Biochemist: The target is the pyridoxamine 5'-phosphate oxidase putative domain-containing protein from Candidatus Schekmanbacteria.

Target sequence: MAKQMTEKEIETLLNELYEGTLMLVDSDRPYGVVCWYCFNGKDIWLGLLPQGRKFECMKKNPNAAFTVFKATDDGWSSVFAEGRIEQVKDREGILIGMKLAAEKYKVPQEVLEAQVEKSAKTPDKSMTFRIKVEKLSGRKSY

Starting binder: MKLTKLKKAVIKLIEELIEYRKKGDEEKALQSMYAVALYAMDNEDLFLKIDDKEAREAFRSVLDSPIFR

Structure prediction before any mutation:
């Protein structure tokens, strides 16, 4: 029978893993994509191109969910986040997202600076997205 | 100037990606892929100018990553 994860266990798992599934609403149908992400203790931060079906979905309905899953010989852990997704267009927010990514993914300063500068000049093309998390839970095997 | 320094950093990341894949270091390969993907979003034309076949294939694999879906 599965147990609830503590906040610390949830944070540890989210910081450990690199990929998760973004779940969006496409009218009355679910739509999902696998994404690279970061977690800052509160929200899920994503690097996405602001185009395509995922972008059209979130523009029409910002309701979103995100899940990660880990399985080992000893069992499994799964985190589920629910909230609203938004494109981050302000320099301060973009910098927060890019600093998280630089730490987790070891992004060189030159690449980080180029992306921040580009996004600040063309906010509609920002690749920084955030799920403003409203519910966050985790379950793990016994 | 900024582009030149950035281009050198990205080429180094591509070389690291190739090396980590050969070593089977999946975590470091993924980190390199992420960093290359951030650059590639604005500079897709770069791969058209990569003469080295192995580097071009590594760069192309980044374009198949989650960021571009």
């Amino acid at each position: 029978m599965a147990k609830q994860m503590t906040e610390k266990e949830i944070e540890t798992l989210l910081n450990e893993l690199y990929e998760g599934t973004l779940m969006l609403v496409d009218s009355d149908r679910p739509y999902g994509v696998v994404c690279w992400y970061c977690f800052n203790g509160k929200d899920i931060w994503l690097g996405l191109l602001p185009q395509g079906r995922k972008f059209e979905c979130m523009k029409k309905n910002p309701n979103a969910a995100f899940t990660v899953f880990k399985a080992t010989d000893d069992g499994w852990s799964s985190v589920f986040a629910e909230g609203r997704i938004e494109q981050v267009k302000d320099r301060e927010g973009i910098l927060i997202g890019m600093k998280l990514a630089a730490e987790k993914y070891k992004v060189p300063q030159e690449v980080l600076e180029a992306q921040v500068e580009k996004s600040a000049k063309t906010p509609d093309k920002s690749m920084t997205f955030r799920i403003k998390v409203e519910k966050l839970s985790g379950r793990k095997s016994y | 100037m900024k582009l030149t320094k950035l281009k050198k950093a990205v080429i180094k990341l591509i070389e690291e990606l190739i090396e980590y894949r050969k070593k089977g270091d999946e975590e470091k390969a993924l980190q390199s892929m992420y960093a290359v993907a951030l650059y590639a979003m604005d500079n897709e034309d770069l791969f058209l100018k990569i003469d080295d076949k192995e580097a071009r294939e590594a760069f192309r694999s980044v374009l198949d990553s989650p960021i571009f879906r």

Structural biologist: Every structure and binding outcome here is computed rather than measured.

Biochemist: In the first trial, would the binder's Glu27→Lys variant bind more weakly or more strongly than the starting design, our reference?

Structural biologist: Probably neither; the predictions are roughly equal, so the reference stands. Glu27, in helix 2, packs against and hydrogen-bonds to target Tyr18. Lysine keeps only the packing, suggesting that this hydrogen bond contributes little.

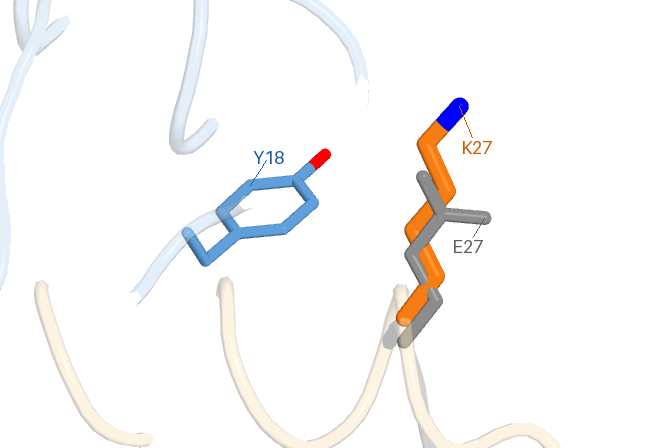
Glu27→Lys beside target Tyr18, with the old side chain gray, the new one orange and target residues blue. In every panel, a dashed line is a polar contact in that particular model; the text follows the consensus of the predictions, so the two can differ.

Biochemist: Does binding get worse or better with Leu13→Gln and Phe68→Arg?

Structural biologist: Worse, the prediction says. In helix 1, Gln13 still meets target Pro108, but in the tail loop Arg68 only grazes target Leu49, where phenylalanine packed. Both put polar groups against nonpolar partners, so either could be responsible.

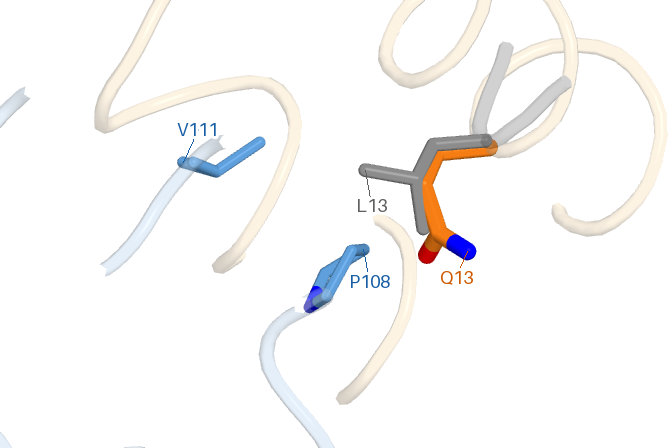
Leu13→Gln with target Pro108 and Val111.

Biochemist: Imagine a version differing only by Leu6→His and Phe68→Leu. How would its affinity compare?

Structural biologist: Its predicted affinity is far lower, with no reliable placement on the target. Leu6 normally lies against target Glu110, Val111 and Ala114. A polar ring may suit that helical surface poorly, but I cannot separate this from shrinking Phe68 beside target Leu49.

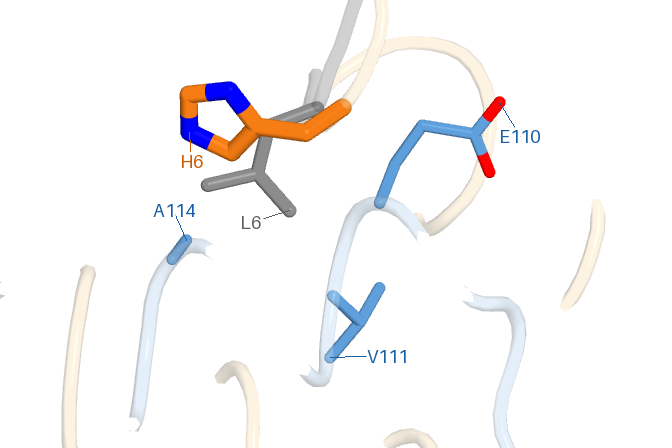
Leu6→His with target Glu110, Val111 and Ala114.

Biochemist: Do Gln31→Glu and Asp42→Asn improve or worsen binding?

Structural biologist: They worsen predicted binding greatly, leaving the binder's position uncertain. In helix 2, Gln31 hydrogen-bonds to target Tyr18 and the Lys104 backbone, while Asp42 forms a salt bridge with target Lys118. Glutamate cannot donate a hydrogen bond as glutamine does, and asparagine lacks aspartate's charge. Either loss could matter.

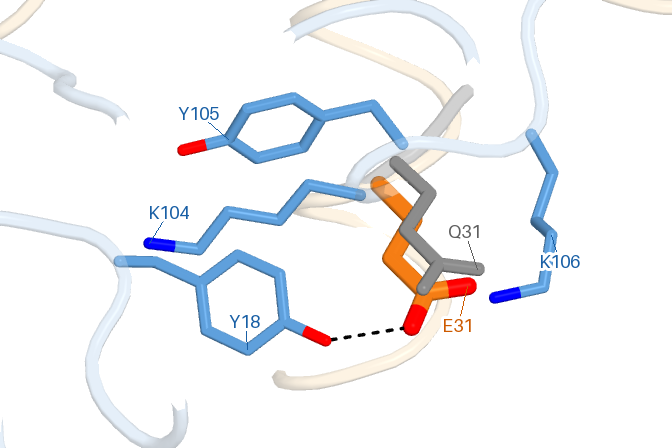
Gln31→Glu with target Tyr18, Lys104, Tyr105 and Lys106.

Biochemist: Rank Ala9→Val with Ile67→Phe against the reference. Which binds more strongly?

Structural biologist: The variant is predicted to be stronger and becomes the reference. Ala9 hardly reached target Glu110, whereas valine packs against it and Pro108. In the tail, Phe67 keeps isoleucine's contact with target Trp36 and adds Gly47. Both larger nonpolar side chains plausibly fill spare room, although Leu6 loses target Ala114.

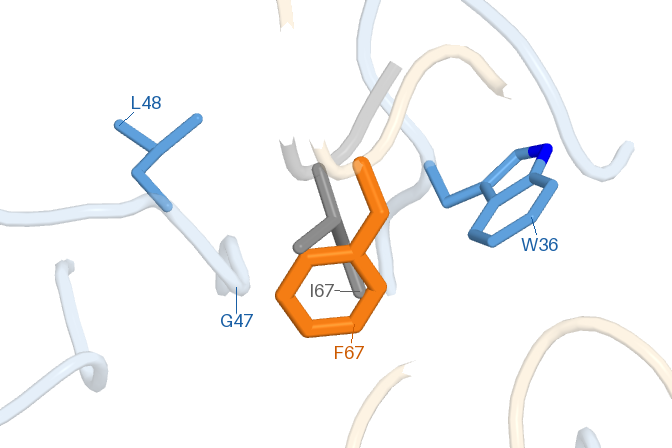
Ile67→Phe with target Trp36, Gly47 and Leu48.

Biochemist: Would Leu6→Ile with Met33→Tyr bind more weakly or more strongly?

Structural biologist: Much more weakly, by prediction, and no dependable complex emerges. Leu6 rests on target Glu110 and Val111, and Met33, in helix 2, on target Trp36. Isoleucine branches closer to the backbone and tyrosine is bulkier and stiffer than methionine, so either might spoil the fit.

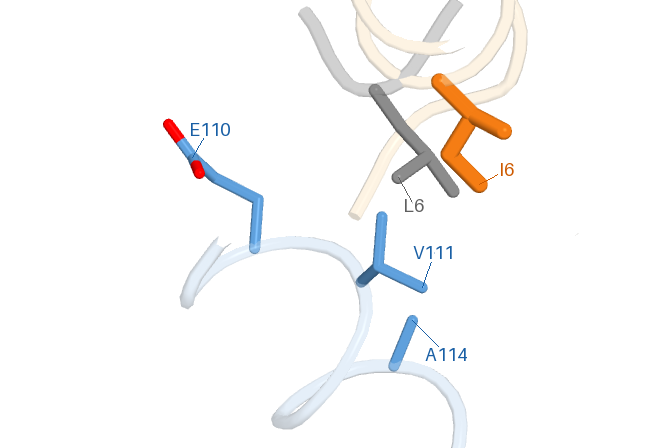
Leu6→Ile with target Glu110, Val111 and Ala114.

Biochemist: Is binding worse or better with Leu6→Arg and Ser65→Val?

Structural biologist: Far worse in the prediction, again without a trustworthy binding position. Arginine might seem suited to target Glu110, but it gives up leucine's nonpolar fit against Val111. Valine could also crowd the tail where Ser65 meets target Trp36, so the cause remains open.

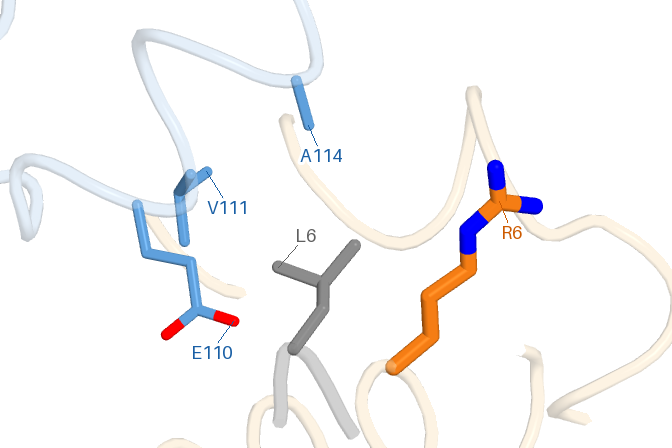
Leu6→Arg with target Glu110, Val111 and Ala114.

Biochemist: Suppose only Leu46→Phe changes. How does affinity compare?

Structural biologist: Predicted affinity is much higher, and this becomes the reference. Neither side chain at this helix 3 position steadily touches the target. Elsewhere, Ala37 gains target Trp36 and Leu38 gains target Met127, while Pro66 loses target Val34 and Phe68 loses target Leu49. Phenylalanine may improve the binder's internal packing, but the contacts don't explain so large a gain.

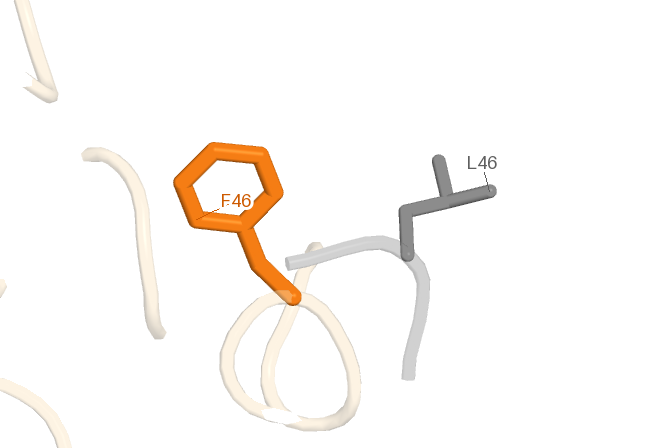
Leu46→Phe, with no target residue near enough to draw.

Biochemist: Do Val10→Thr and Ser65→Arg improve or worsen binding?

Structural biologist: They are expected to worsen it sharply. In helix 1, Thr10 loses valine's faint touch on target Val111. Arg65 trades serine's packing on target Trp36 for a salt bridge with target Glu19, and neighboring Pro66 loses target Cys35 and Trp36. The new charge pair may come at the expense of tail packing, though threonine could also hurt.

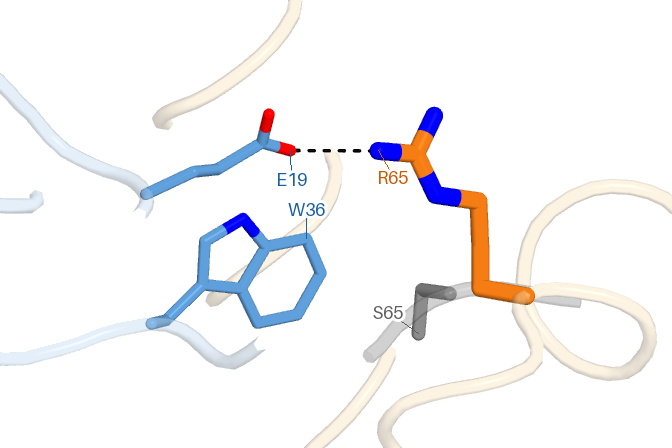
Ser65→Arg with target Glu19 and Trp36.

Biochemist: Which binds more strongly, Arg69→Asp or the reference?

Structural biologist: Neither; they look equivalent computationally, and the reference stays. Both versions of this terminal residue hydrogen-bond to target Lys54 through their backbone, which may explain why reversing the charge is tolerated. Nearby, Phe67 and Phe68 gain target Leu49 while Pro66 loses target Cys35 and Trp36.

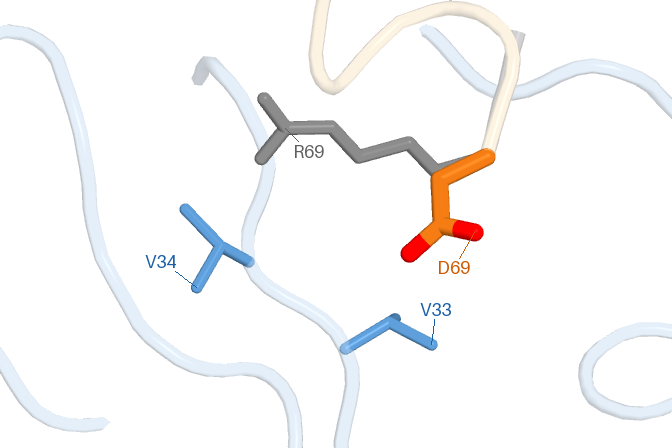
Arg69→Asp with target Val33 and Val34.

Biochemist: Would Leu30→Thr with Arg69→Asn bind more weakly or more strongly?

Structural biologist: More strongly, according to the prediction, so both are carried forward. In helix 2, Thr30 keeps leucine's contact with target Tyr18 but exchanges Tyr105 for Trp36. Asn69 retains the link to target Lys54 and adds a hydrogen bond to the backbone of target Val34. Pro66 and Phe68 also recover target Val34 and Leu49, respectively. The tail may be better seated, but neither substitution can take sole credit.

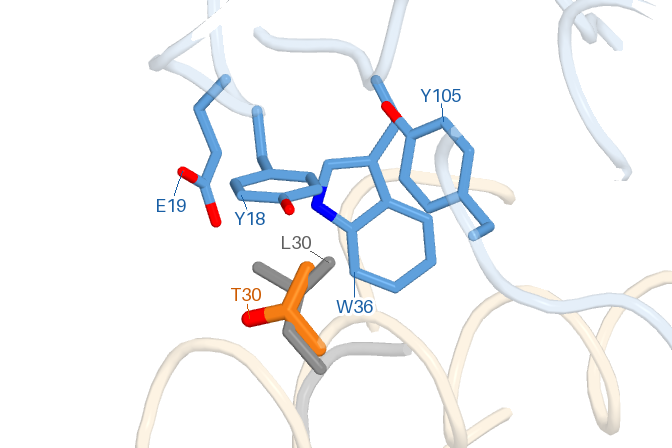
Leu30→Thr with target Tyr18, Glu19, Trp36 and Tyr105.

Biochemist: Does binding get worse or better with Lys5→Arg and Val10→Trp?

Structural biologist: Much worse, as modelled. Lys5 forms a salt bridge with target Glu110, whereas arginine makes no lasting contact despite having the same charge. Trp10 packs against target Val111, which valine only brushed, but Val9 loses target Glu110. The large ring may nudge helix 1 out of place.

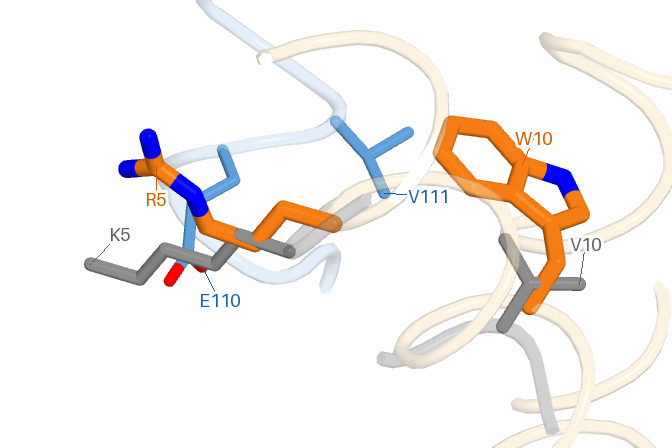
Lys5→Arg and Val10→Trp with target Glu110 and Val111.

Biochemist: Imagine the binder with only Tyr34→Val. How would its affinity compare?

Structural biologist: Its computed affinity is far lower. From helix 2, Tyr34 spans target Trp36, Ala101, Tyr105 and Val107. Valine reaches only Trp36 and Tyr105, and Leu38 also loses target Val111 and Met127. This largely hydrophobic pocket appears to need the reach of the ring.

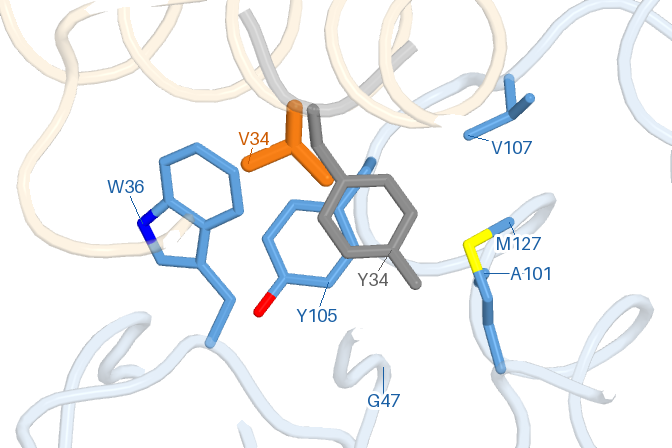
Binder Tyr34→Val with target Trp36, Ala101, Tyr105 and Val107.

Biochemist: Do Tyr34→Ile and Phe68→Arg improve or worsen binding?

Structural biologist: They are predicted to worsen it. Isoleucine touches target Tyr18, Trp36 and Tyr105 but, like valine, misses Ala101 and Val107. Arg68 again scarcely reaches target Leu49. Both remove an aromatic ring from a nonpolar surface, and either may contribute.

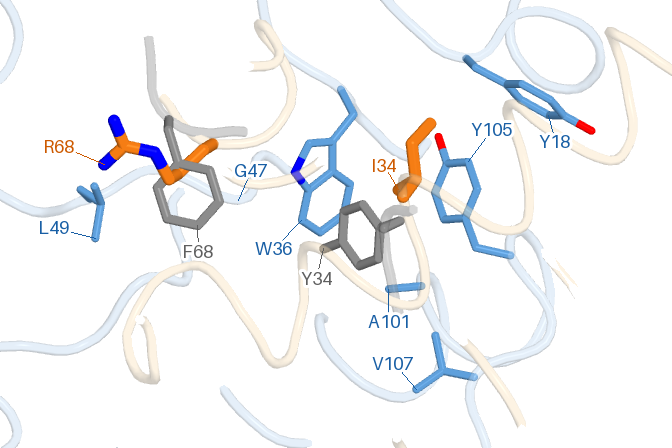
Tyr34→Ile and Phe68→Arg with target Tyr18, Trp36, Leu49, Ala101, Tyr105 and Val107.

Biochemist: Rank Met41→Tyr with Asp42→Met against the reference. Which is stronger?

Structural biologist: The reference is expected to bind more strongly. Tyr41, in helix 2, keeps methionine's contacts with target Leu49 and Met127, adding Pro50 and a hydrogen bond to the Lys125 backbone. Met42 packs against target Ala114, Gln115 and Lys118, but the salt bridge disappears, as does Leu38's backbone hydrogen bond to target Gln115. The added packing apparently fails to offset those polar losses.

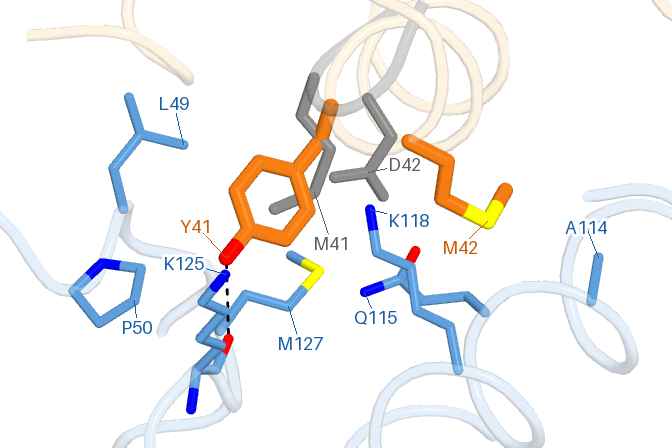
Met41→Tyr and Asp42→Met with target Leu49, Pro50, Ala114, Gln115, Lys118, Lys125 and Met127.

Biochemist: Would Leu38→Ala with Asp42→Ile bind more weakly or more strongly?

Structural biologist: Far more weakly, the prediction suggests. Alanine keeps the backbone hydrogen bond to target Gln115 but loses leucine's packing on Val107, Val111 and Met127. Ile42 settles against target Val111, Ala114 and Gln115, abandoning the Lys118 salt bridge. A hydrophobic gap and a missing charge pair could both be costly.

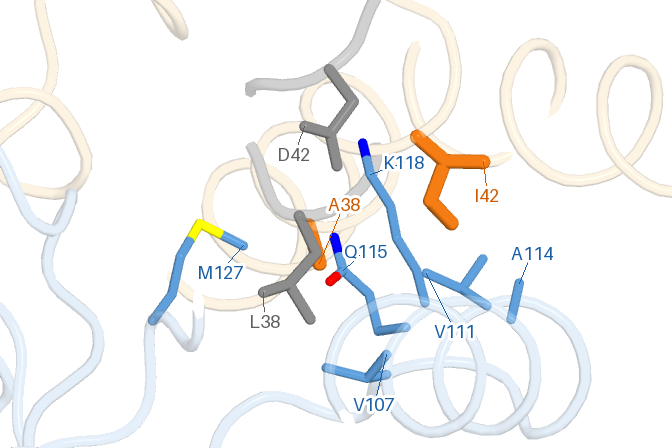
Leu38→Ala and Asp42→Ile with target Val107, Val111, Ala114, Gln115, Lys118 and Met127.

Biochemist: Is binding worse or better with Val10→Thr and Phe68→Leu?

Structural biologist: Worse, by prediction. Thr10 again loses the light touch on target Val111. Leu68 still packs against target Leu49, but Leu38 and Phe67 both lose target Met127, and Pro66 loses target Cys35. The interface seems to loosen, though the contacts don't reveal which substitution causes that.

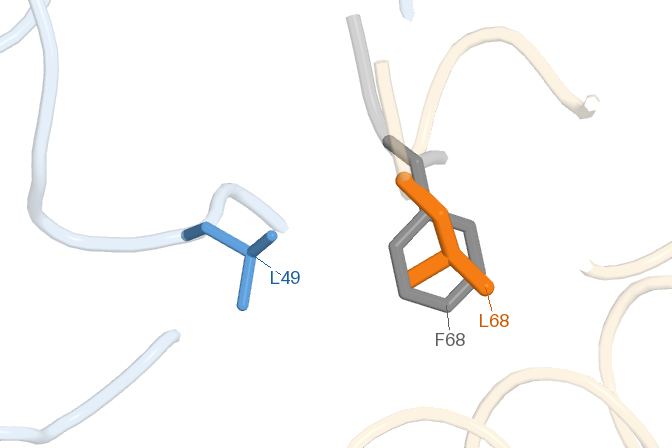
Phe68→Leu with target Leu49.

Biochemist: Imagine a version differing only by Phe67→Lys. How would its affinity compare?

Structural biologist: Predicted affinity is lower. Phe67 lies against target Trp36, Gly47 and Met127. Lysine keeps Trp36 but turns toward target Val34 and Cys35, forming a salt bridge with Glu19. That apparently cannot make up for vacating the nonpolar site.

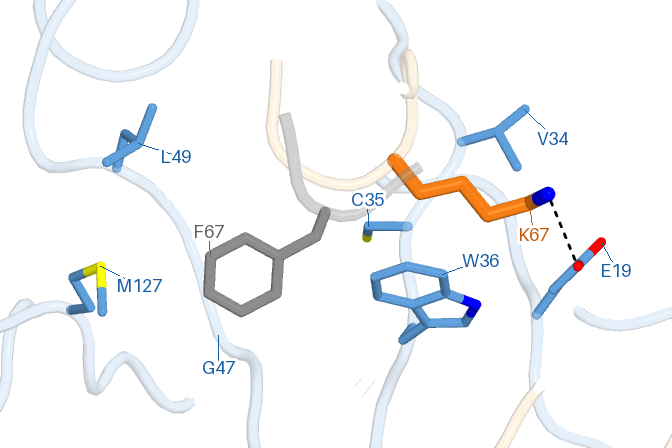
Phe67→Lys with target Glu19, Val34, Cys35, Trp36, Gly47 and Met127.

Biochemist: Which design is best overall?

Structural biologist: The one carrying Ala9→Val, Leu30→Thr, Leu46→Phe, Ile67→Phe and Arg69→Asn. It has a confidently modelled interface and is predicted to bind far better than the start.

Final binder: MKLTKLKKVVIKLIEELIEYRKKGDEEKATQSMYAVALYAMDNEDFFLKIDDKEAREAFRSVLDSPFFN

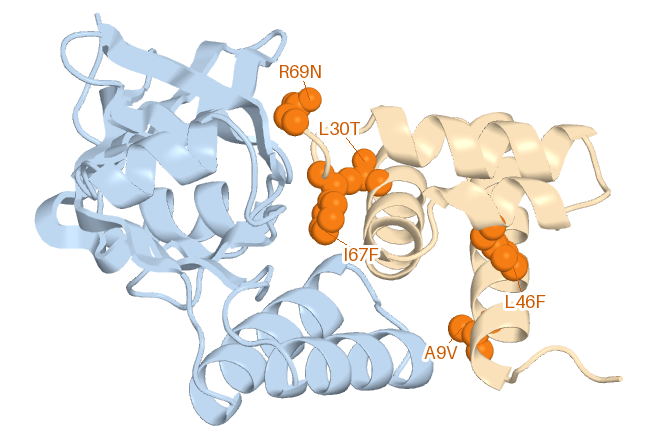
The whole final complex, with the target pale blue, the binder pale orange and side chains that differ from the start as orange spheres.

Biochemist: What does this target want from a binder?

Structural biologist: The predictions favor aromatic rings at binder position 34, spanning target Trp36, Ala101, Tyr105 and Val107, and at 67, against target Trp36, Gly47 and Met127. They also favor Phe46, away from the interface. Single substitutions support those choices.

Paired substitutions give less certain support to nonpolar Leu6, Val9, Leu13 and Leu38 along the target's Val107 to Val111 stretch, Met33 against target Trp36, and Phe68 against target Leu49. The favored polar contacts are Lys5 with target Glu110, Asp42 with target Lys118, and Gln31 with target Tyr18 and the Lys104 backbone. Small polar Thr30 and Asn69 help as a pair, while positions 27 and 69 tolerate charge reversal.

The predictions argue against shrinking binder Tyr34 or Leu38, swapping Asp42's charge for hydrophobic bulk, and giving up the tail's packing around target Trp36 for a salt bridge to Glu19.